# Editing a minibinder against phosphoglycerate kinase

The starting design is a 77-residue, three-helix minibinder that rests mainly on its second and third helices against the target, phosphoglycerate kinase (possibly one domain of it).

Target: MGLDMYACTVPAGTISKPVDFVDDITVMDKDECRESRECVQGLFYWRKCPDLHGWMEKLYREKGGRDQDFNCAPVQLTMEDIERLEADILSDSLPKTGGFFFGASDTEADKPMHLEFVAKAKAALDEGLEVYYDSWW

Starting design: DDELFRLFREIVRDRAEEYRERGVSEELIDDYFKKALRMAPIVLGFDNSLEAIRELDRKMSAFLERQRERAMAAANQ

No binding experiments stand behind what follows: structures and outcomes alike are predictions.

On binder helix 2, Arg38 forms a salt bridge with target Asp134, while Met39, Ile42 and Phe46 gather around target Tyr6. On helix 3, Leu56, Lys59 and Met60 lie against target Trp136. Each round edits the binder, starting from the reference, the best design so far, and is judged against it.

## Round 1: Arg9→Glu and Val43→Ile

Predicted affinity is essentially unchanged, so the reference stays. Glu9 loses arginine's contact with target Cys33, while the larger Ile43 fits more closely against target Tyr6 and Trp136. Binder Lys34 also loses its salt bridge to target Asp23. The gains and losses may cancel.

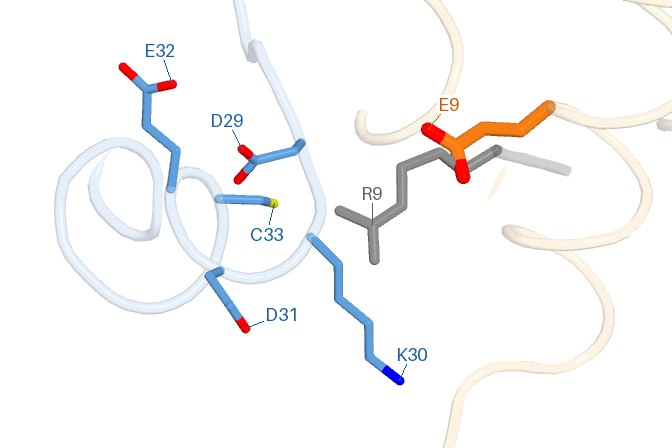
Arg9→Glu near target Lys30 and Cys33, with the old side chain gray, the new one orange and target residues blue. Each close-up shows one of several predicted models, with close polar atoms joined by dashes; the text counts only contacts that most of the models share.

## Round 2: Arg38→Lys and Phe46→Arg

Predicted affinity increases, and both edits enter the reference. Lys38 keeps the bridge to target Asp134, adds contact with target Thr26 and Cys72, and hydrogen-bonds to the latter's backbone. Its compact amine may fit here better than arginine's broad tip. Arg46 retains only target Tyr45 among phenylalanine's partners, making Lys38 the likelier contributor.

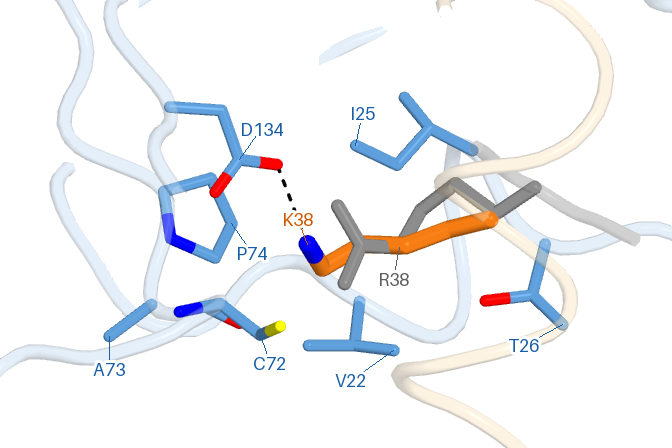
Arg38→Lys beside target Cys72 and Asp134.

## Round 3: Lys38→Arg and Leu56→Ile

This pair decreases predicted affinity and is dropped. Arg38 preserves both polar links but no longer nestles against target Val22 and Cys72. Ile56 meets target Trp136 as leucine does, which points tentatively to position 38.

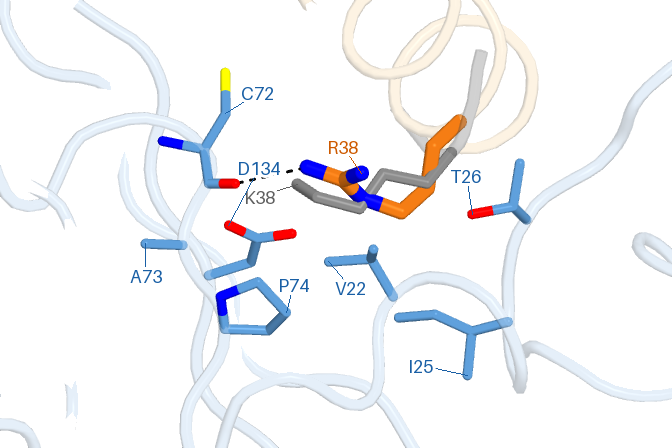
Lys38→Arg among target Val22, Cys72 and Asp134.

## Round 4: Asp2→Asn, Lys38→Arg and Pro41→Leu

Predicted affinity decreases, and the reference holds. Asn2 hydrogen-bonds to target Arg37, and Leu41 reaches target Val27, Ser36 and Arg37. Arg38, however, gives up packing against target Val22, Thr26 and Cys72, which may outweigh those additions.

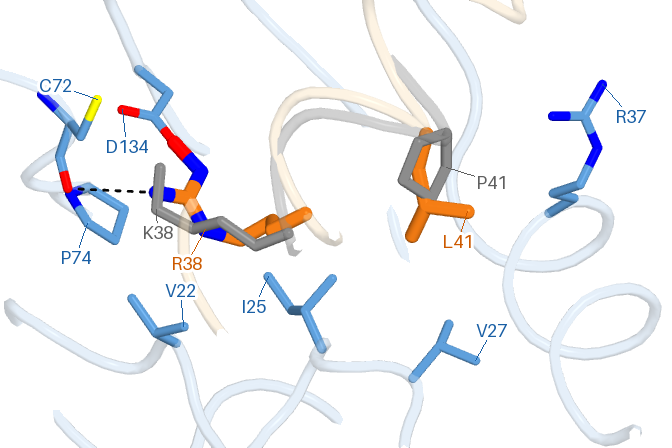
Lys38→Arg and Pro41→Leu with target Val27, Arg37 and Asp134.

## Round 5: Lys34→Arg and Lys38→Arg

Together the arginines decrease predicted affinity, and neither is kept. Arg34 still pairs with target Asp23, but its backbone loses a hydrogen bond to target Thr26. Arg38 retains all of lysine's partners here, so lost packing cannot be a complete explanation for arginine's showing.

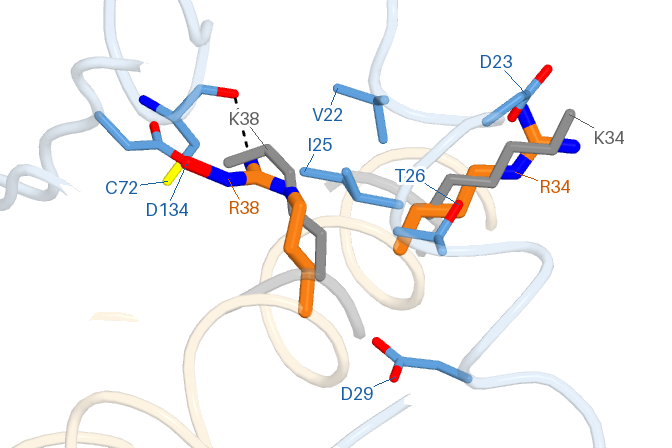
Lys34→Arg and Lys38→Arg near target Asp23, Thr26 and Asp134.

## Round 6: Asp1→Leu, Lys34→Asn and Leu37→Glu

Predicted affinity decreases sharply, leaving the reference in place. The variant cannot be placed reliably on the target, so its contacts are unknown. Asn34 removes the charge that pairs with target Asp23, and Glu37 puts an acid where leucine meets target Met28. Either could be costly.

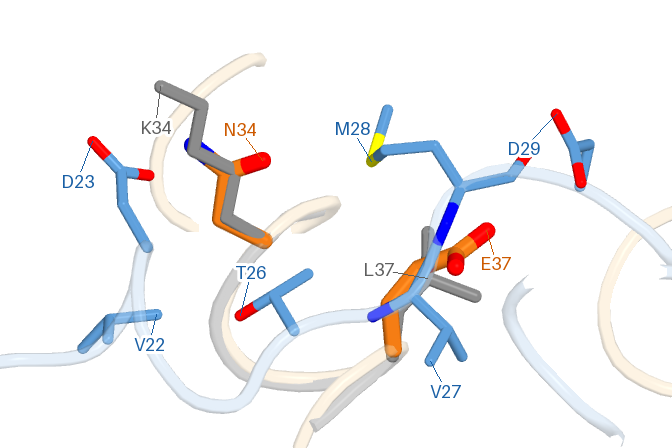
Lys34→Asn and Leu37→Glu, laid onto the reference's pose, near target Asp23 and Met28.

## Round 7: Phe33→Tyr, Leu56→Phe and Lys59→Met

A large decrease in predicted affinity rules these out, and the modelled binding position is again uncertain. Methionine cannot reproduce lysine's salt bridge to target Asp4, and Phe56 might crowd target Trp136, but both reasons are inferences.

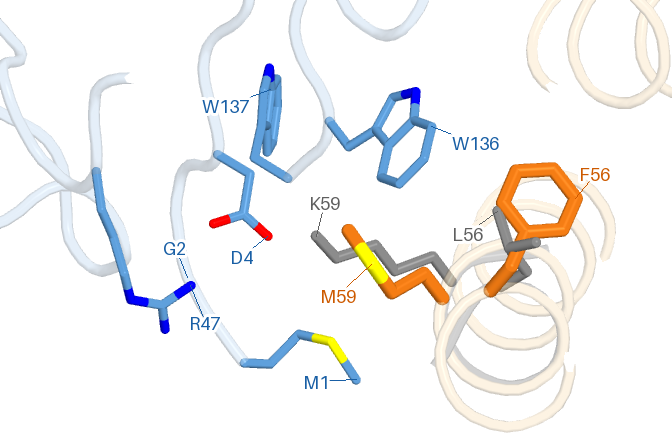
Leu56→Phe and Lys59→Met with target Asp4 and Trp136.

## Round 8: Asp1→Ser, Asp2→Asn and Leu56→Ile

Predicted affinity increases, making this the reference. The contacts do not show why: Ser1 and Asn2 have no lasting partners, and Ile56 stays on target Trp136. Shedding two negative charges may help against a target that is acidic overall.

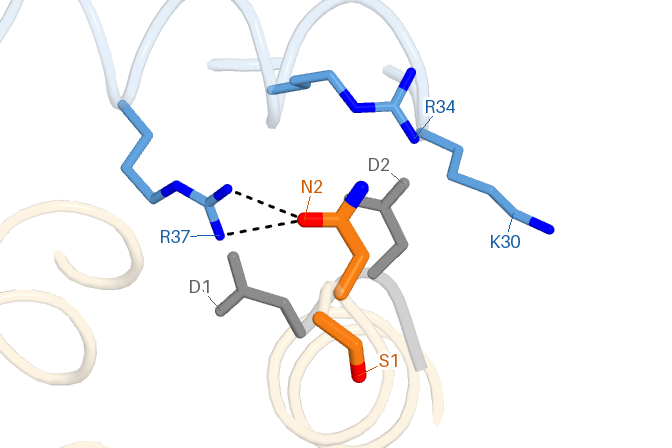
Asp1→Ser and Asp2→Asn near target Lys30, Arg34 and Arg37.

## Round 9: Lys38→Arg and Glu55→Leu

Predicted affinity decreases steeply, and the edits are discarded. Leu55 removes a like-charge pairing with target Asp4 but hardly reaches that residue. Arg38 loses packing against target Thr26 and Cys72, and binder Lys34 loses its hydrogen bond to target Thr26. A looser helix 2 may contribute.

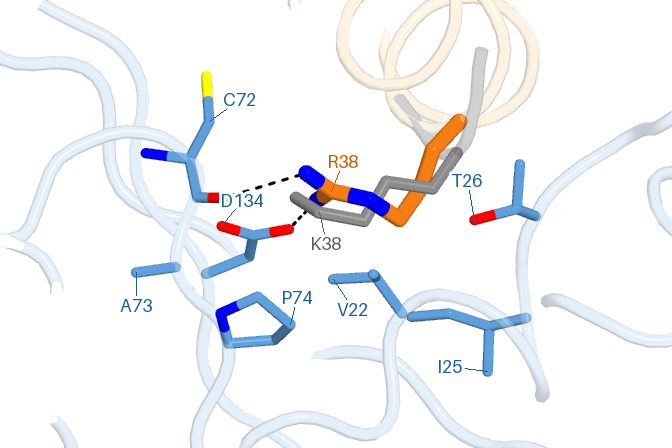
Lys38→Arg beside target Thr26, Cys72 and Asp134.

## Round 10: Lys38→Arg and Pro41→Leu

The result is a decrease in predicted affinity, so the reference stands. Leu41 trades proline's contact with target Val27 for target Ser36 and Arg37. As in round 4, Arg38 packs less extensively, losing target Val22, Thr26 and Cys72.

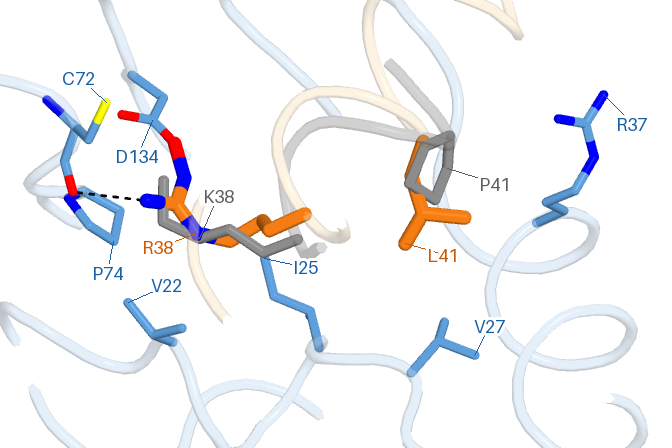
Lys38→Arg and Pro41→Leu with target Val22, Val27 and Arg37.

## Round 11: Gly45→Ser and Phe63→Leu

These edits increase predicted affinity and are carried forward. Phenylalanine only grazes target Asn71, whereas the smaller Leu63 settles against target Asn71 and Cys72. Ser45 has no stable partner, though replacing flexible glycine might steady helix 2. Their contributions cannot be separated.

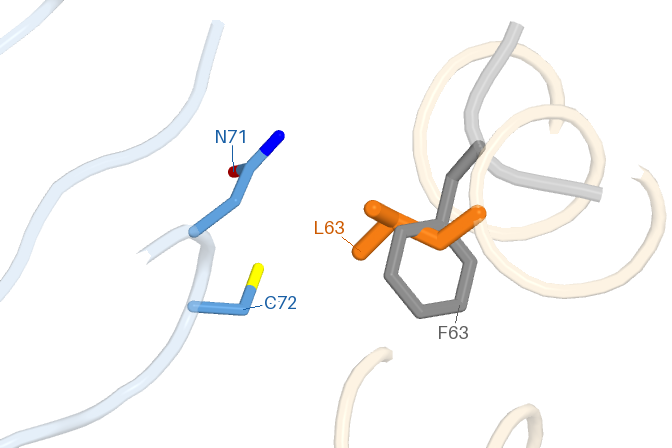
Phe63→Leu beside target Asn71 and Cys72.

## Round 12: Lys59→Ser and Leu63→Asn

Predicted affinity decreases greatly, and the reference is retained. Ser59 gains a hydrogen bond to the backbone of target Trp137 but loses lysine's links to target Asp4 and Gly2. Polar Asn63 only brushes the target loop that leucine lies against. Both losses plausibly matter.

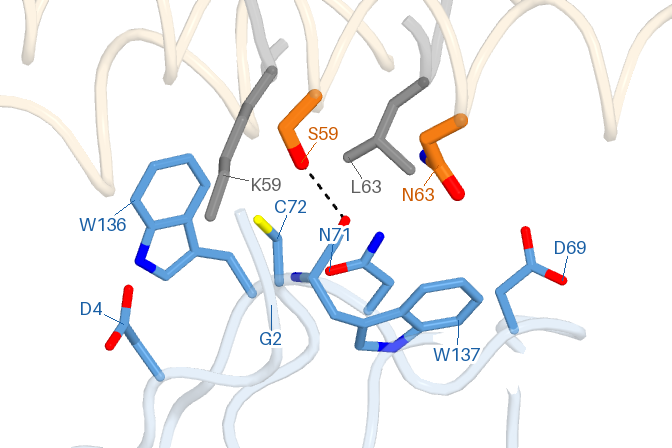
Lys59→Ser and Leu63→Asn with target Asp4, Asn71 and Trp137.

## Round 13: Lys34→Ser and Lys38→Arg

Here predicted affinity decreases sharply, so neither edit stays. Short, neutral Ser34 gives up the salt bridge to target Asp23 and contact with target Met28. Arg38 keeps its polar links but loses packing against target Cys72.

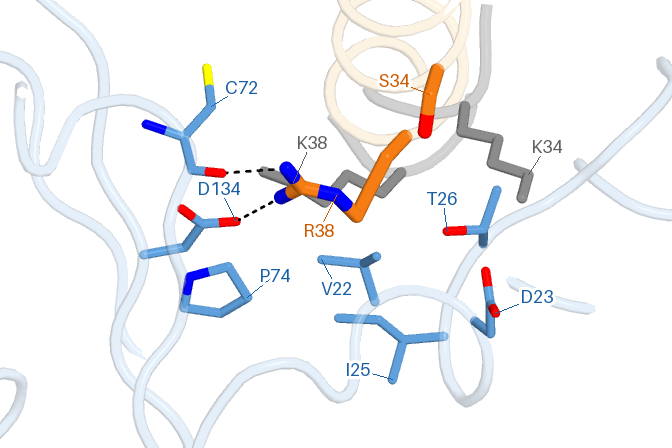
Lys34→Ser and Lys38→Arg near target Asp23, Cys72 and Asp134.

## Round 14: Val43→Ile and Arg70→Lys

Predicted affinity decreases, and the pair is set aside. Ile43 adds contact with target Tyr6. Lys70 keeps the bridge to target Asp69 but loses arginine's hydrogen bond and packing with target Gln68, a possible cost.

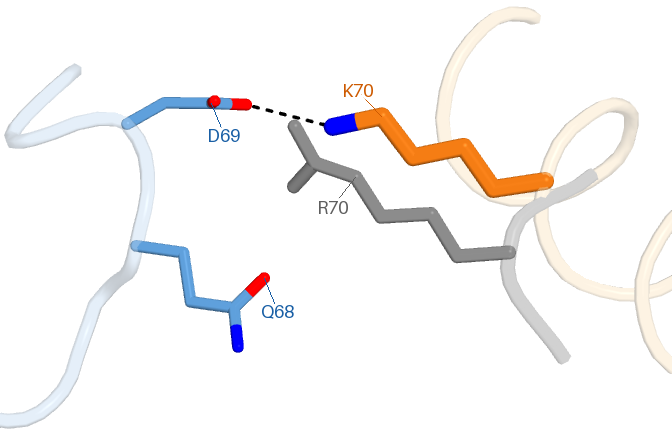
Arg70→Lys beside target Gln68 and Asp69.

## Round 15: Leu37→Val and Met39→Lys

The decrease in predicted affinity is large, and the reference remains. The shorter Val37 loses target Met28. Lys39 gains a bridge to target Asp134 and a hydrogen bond to the backbone of target Ser135, yet abandons target Tyr6 and Cys72. New polar links may not repay placing a charge in this hydrophobic patch.

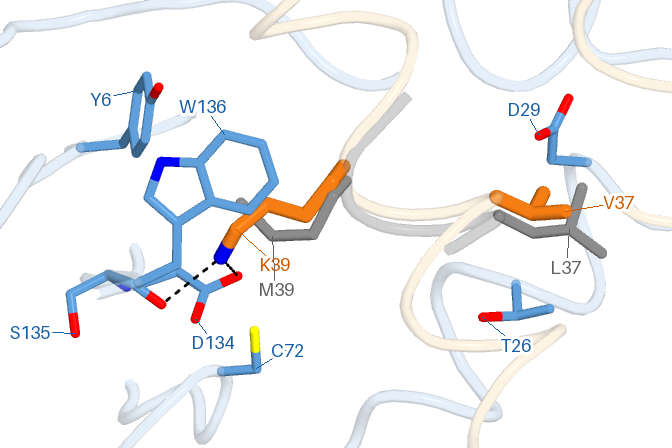
Leu37→Val and Met39→Lys with target Tyr6, Thr26 and Asp134.

## Round 16: Arg9→Ala and Arg70→Lys

Predicted affinity holds about level, and the reference is unchanged. Ala9 gives up only glancing contacts, while Lys70 again loses target Gln68. That loss alone therefore seems insufficient to explain round 14.

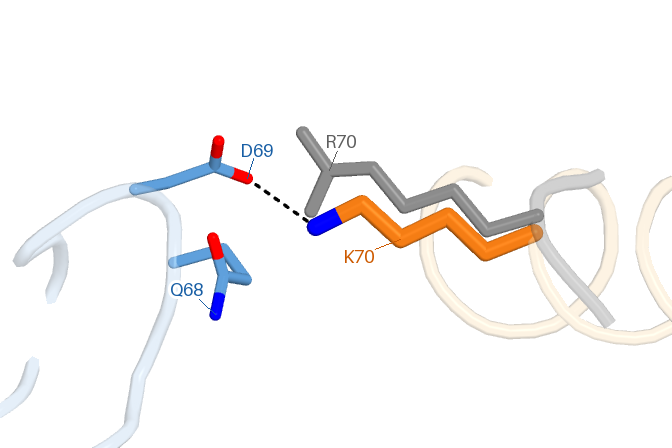
Arg70→Lys with target Gln68 and Asp69.

## Round 17: Pro41→Leu and Leu63→Met

Predicted affinity increases, and both edits are adopted. Leu41 keeps contact with target Arg37 and adds target Ile25 and Ser36, while Met63 retains target Cys72 but not Asn71. Leucine probably fills more space and suits a helix better than proline. Its earlier appearances both include Arg38, which may mask a benefit.

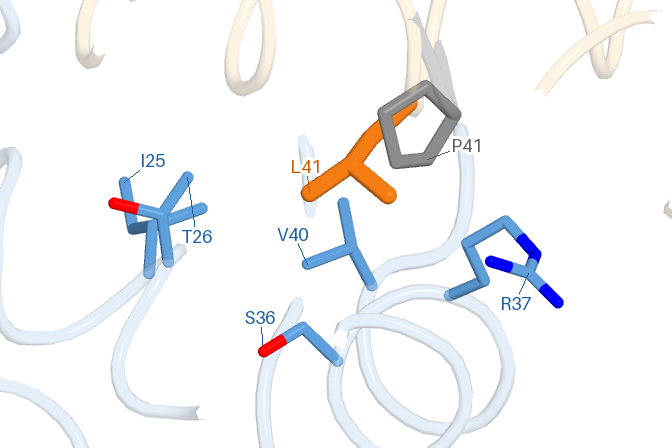
Pro41→Leu among target Ile25, Ser36 and Arg37.

## The final design

The round 17 design is the best overall, with predicted affinity far above the start. It carries Asp1→Ser, Asp2→Asn, Arg38→Lys, Pro41→Leu, Gly45→Ser, Phe46→Arg, Leu56→Ile and Phe63→Met.

Final sequence: SNELFRLFREIVRDRAEEYRERGVSEELIDDYFKKALKMALIVLSRDNSLEAIREIDRKMSAMLERQRERAMAAANQ

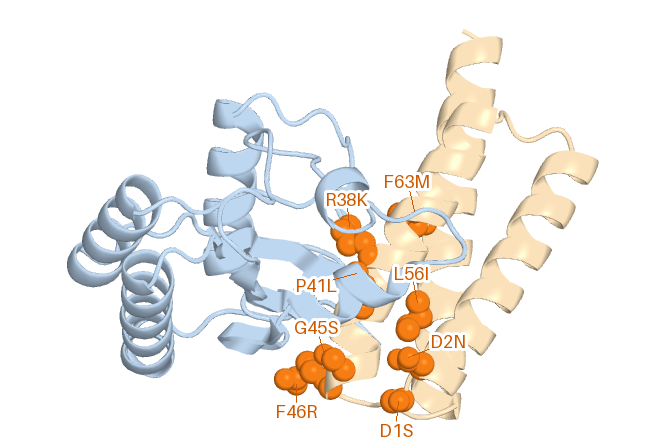
The final complex, with the target pale blue, the binder pale orange and side chains that differ from the start as orange spheres.

## What this target wants

Because every round combines edits, preferences at single positions are inferred. The predictions favor lysines at binder positions 34, 38 and 59, facing target Asp23, Asp134 and Asp4 respectively. Position 38 has the most support: every return to arginine accompanies lower predicted affinity, even though the salt bridge survives.

Between these charges, the predictions favor nonaromatic hydrophobic side chains: binder Met39 and Ile42 on target Tyr6, binder Ile56 and Met60 on target Trp136, binder Leu41 by target Ile25, and leucine or methionine at binder position 63 on target Cys72. They disfavor replacing the three lysines, putting charge at binder positions 37 or 39, and placing a small polar residue at 63.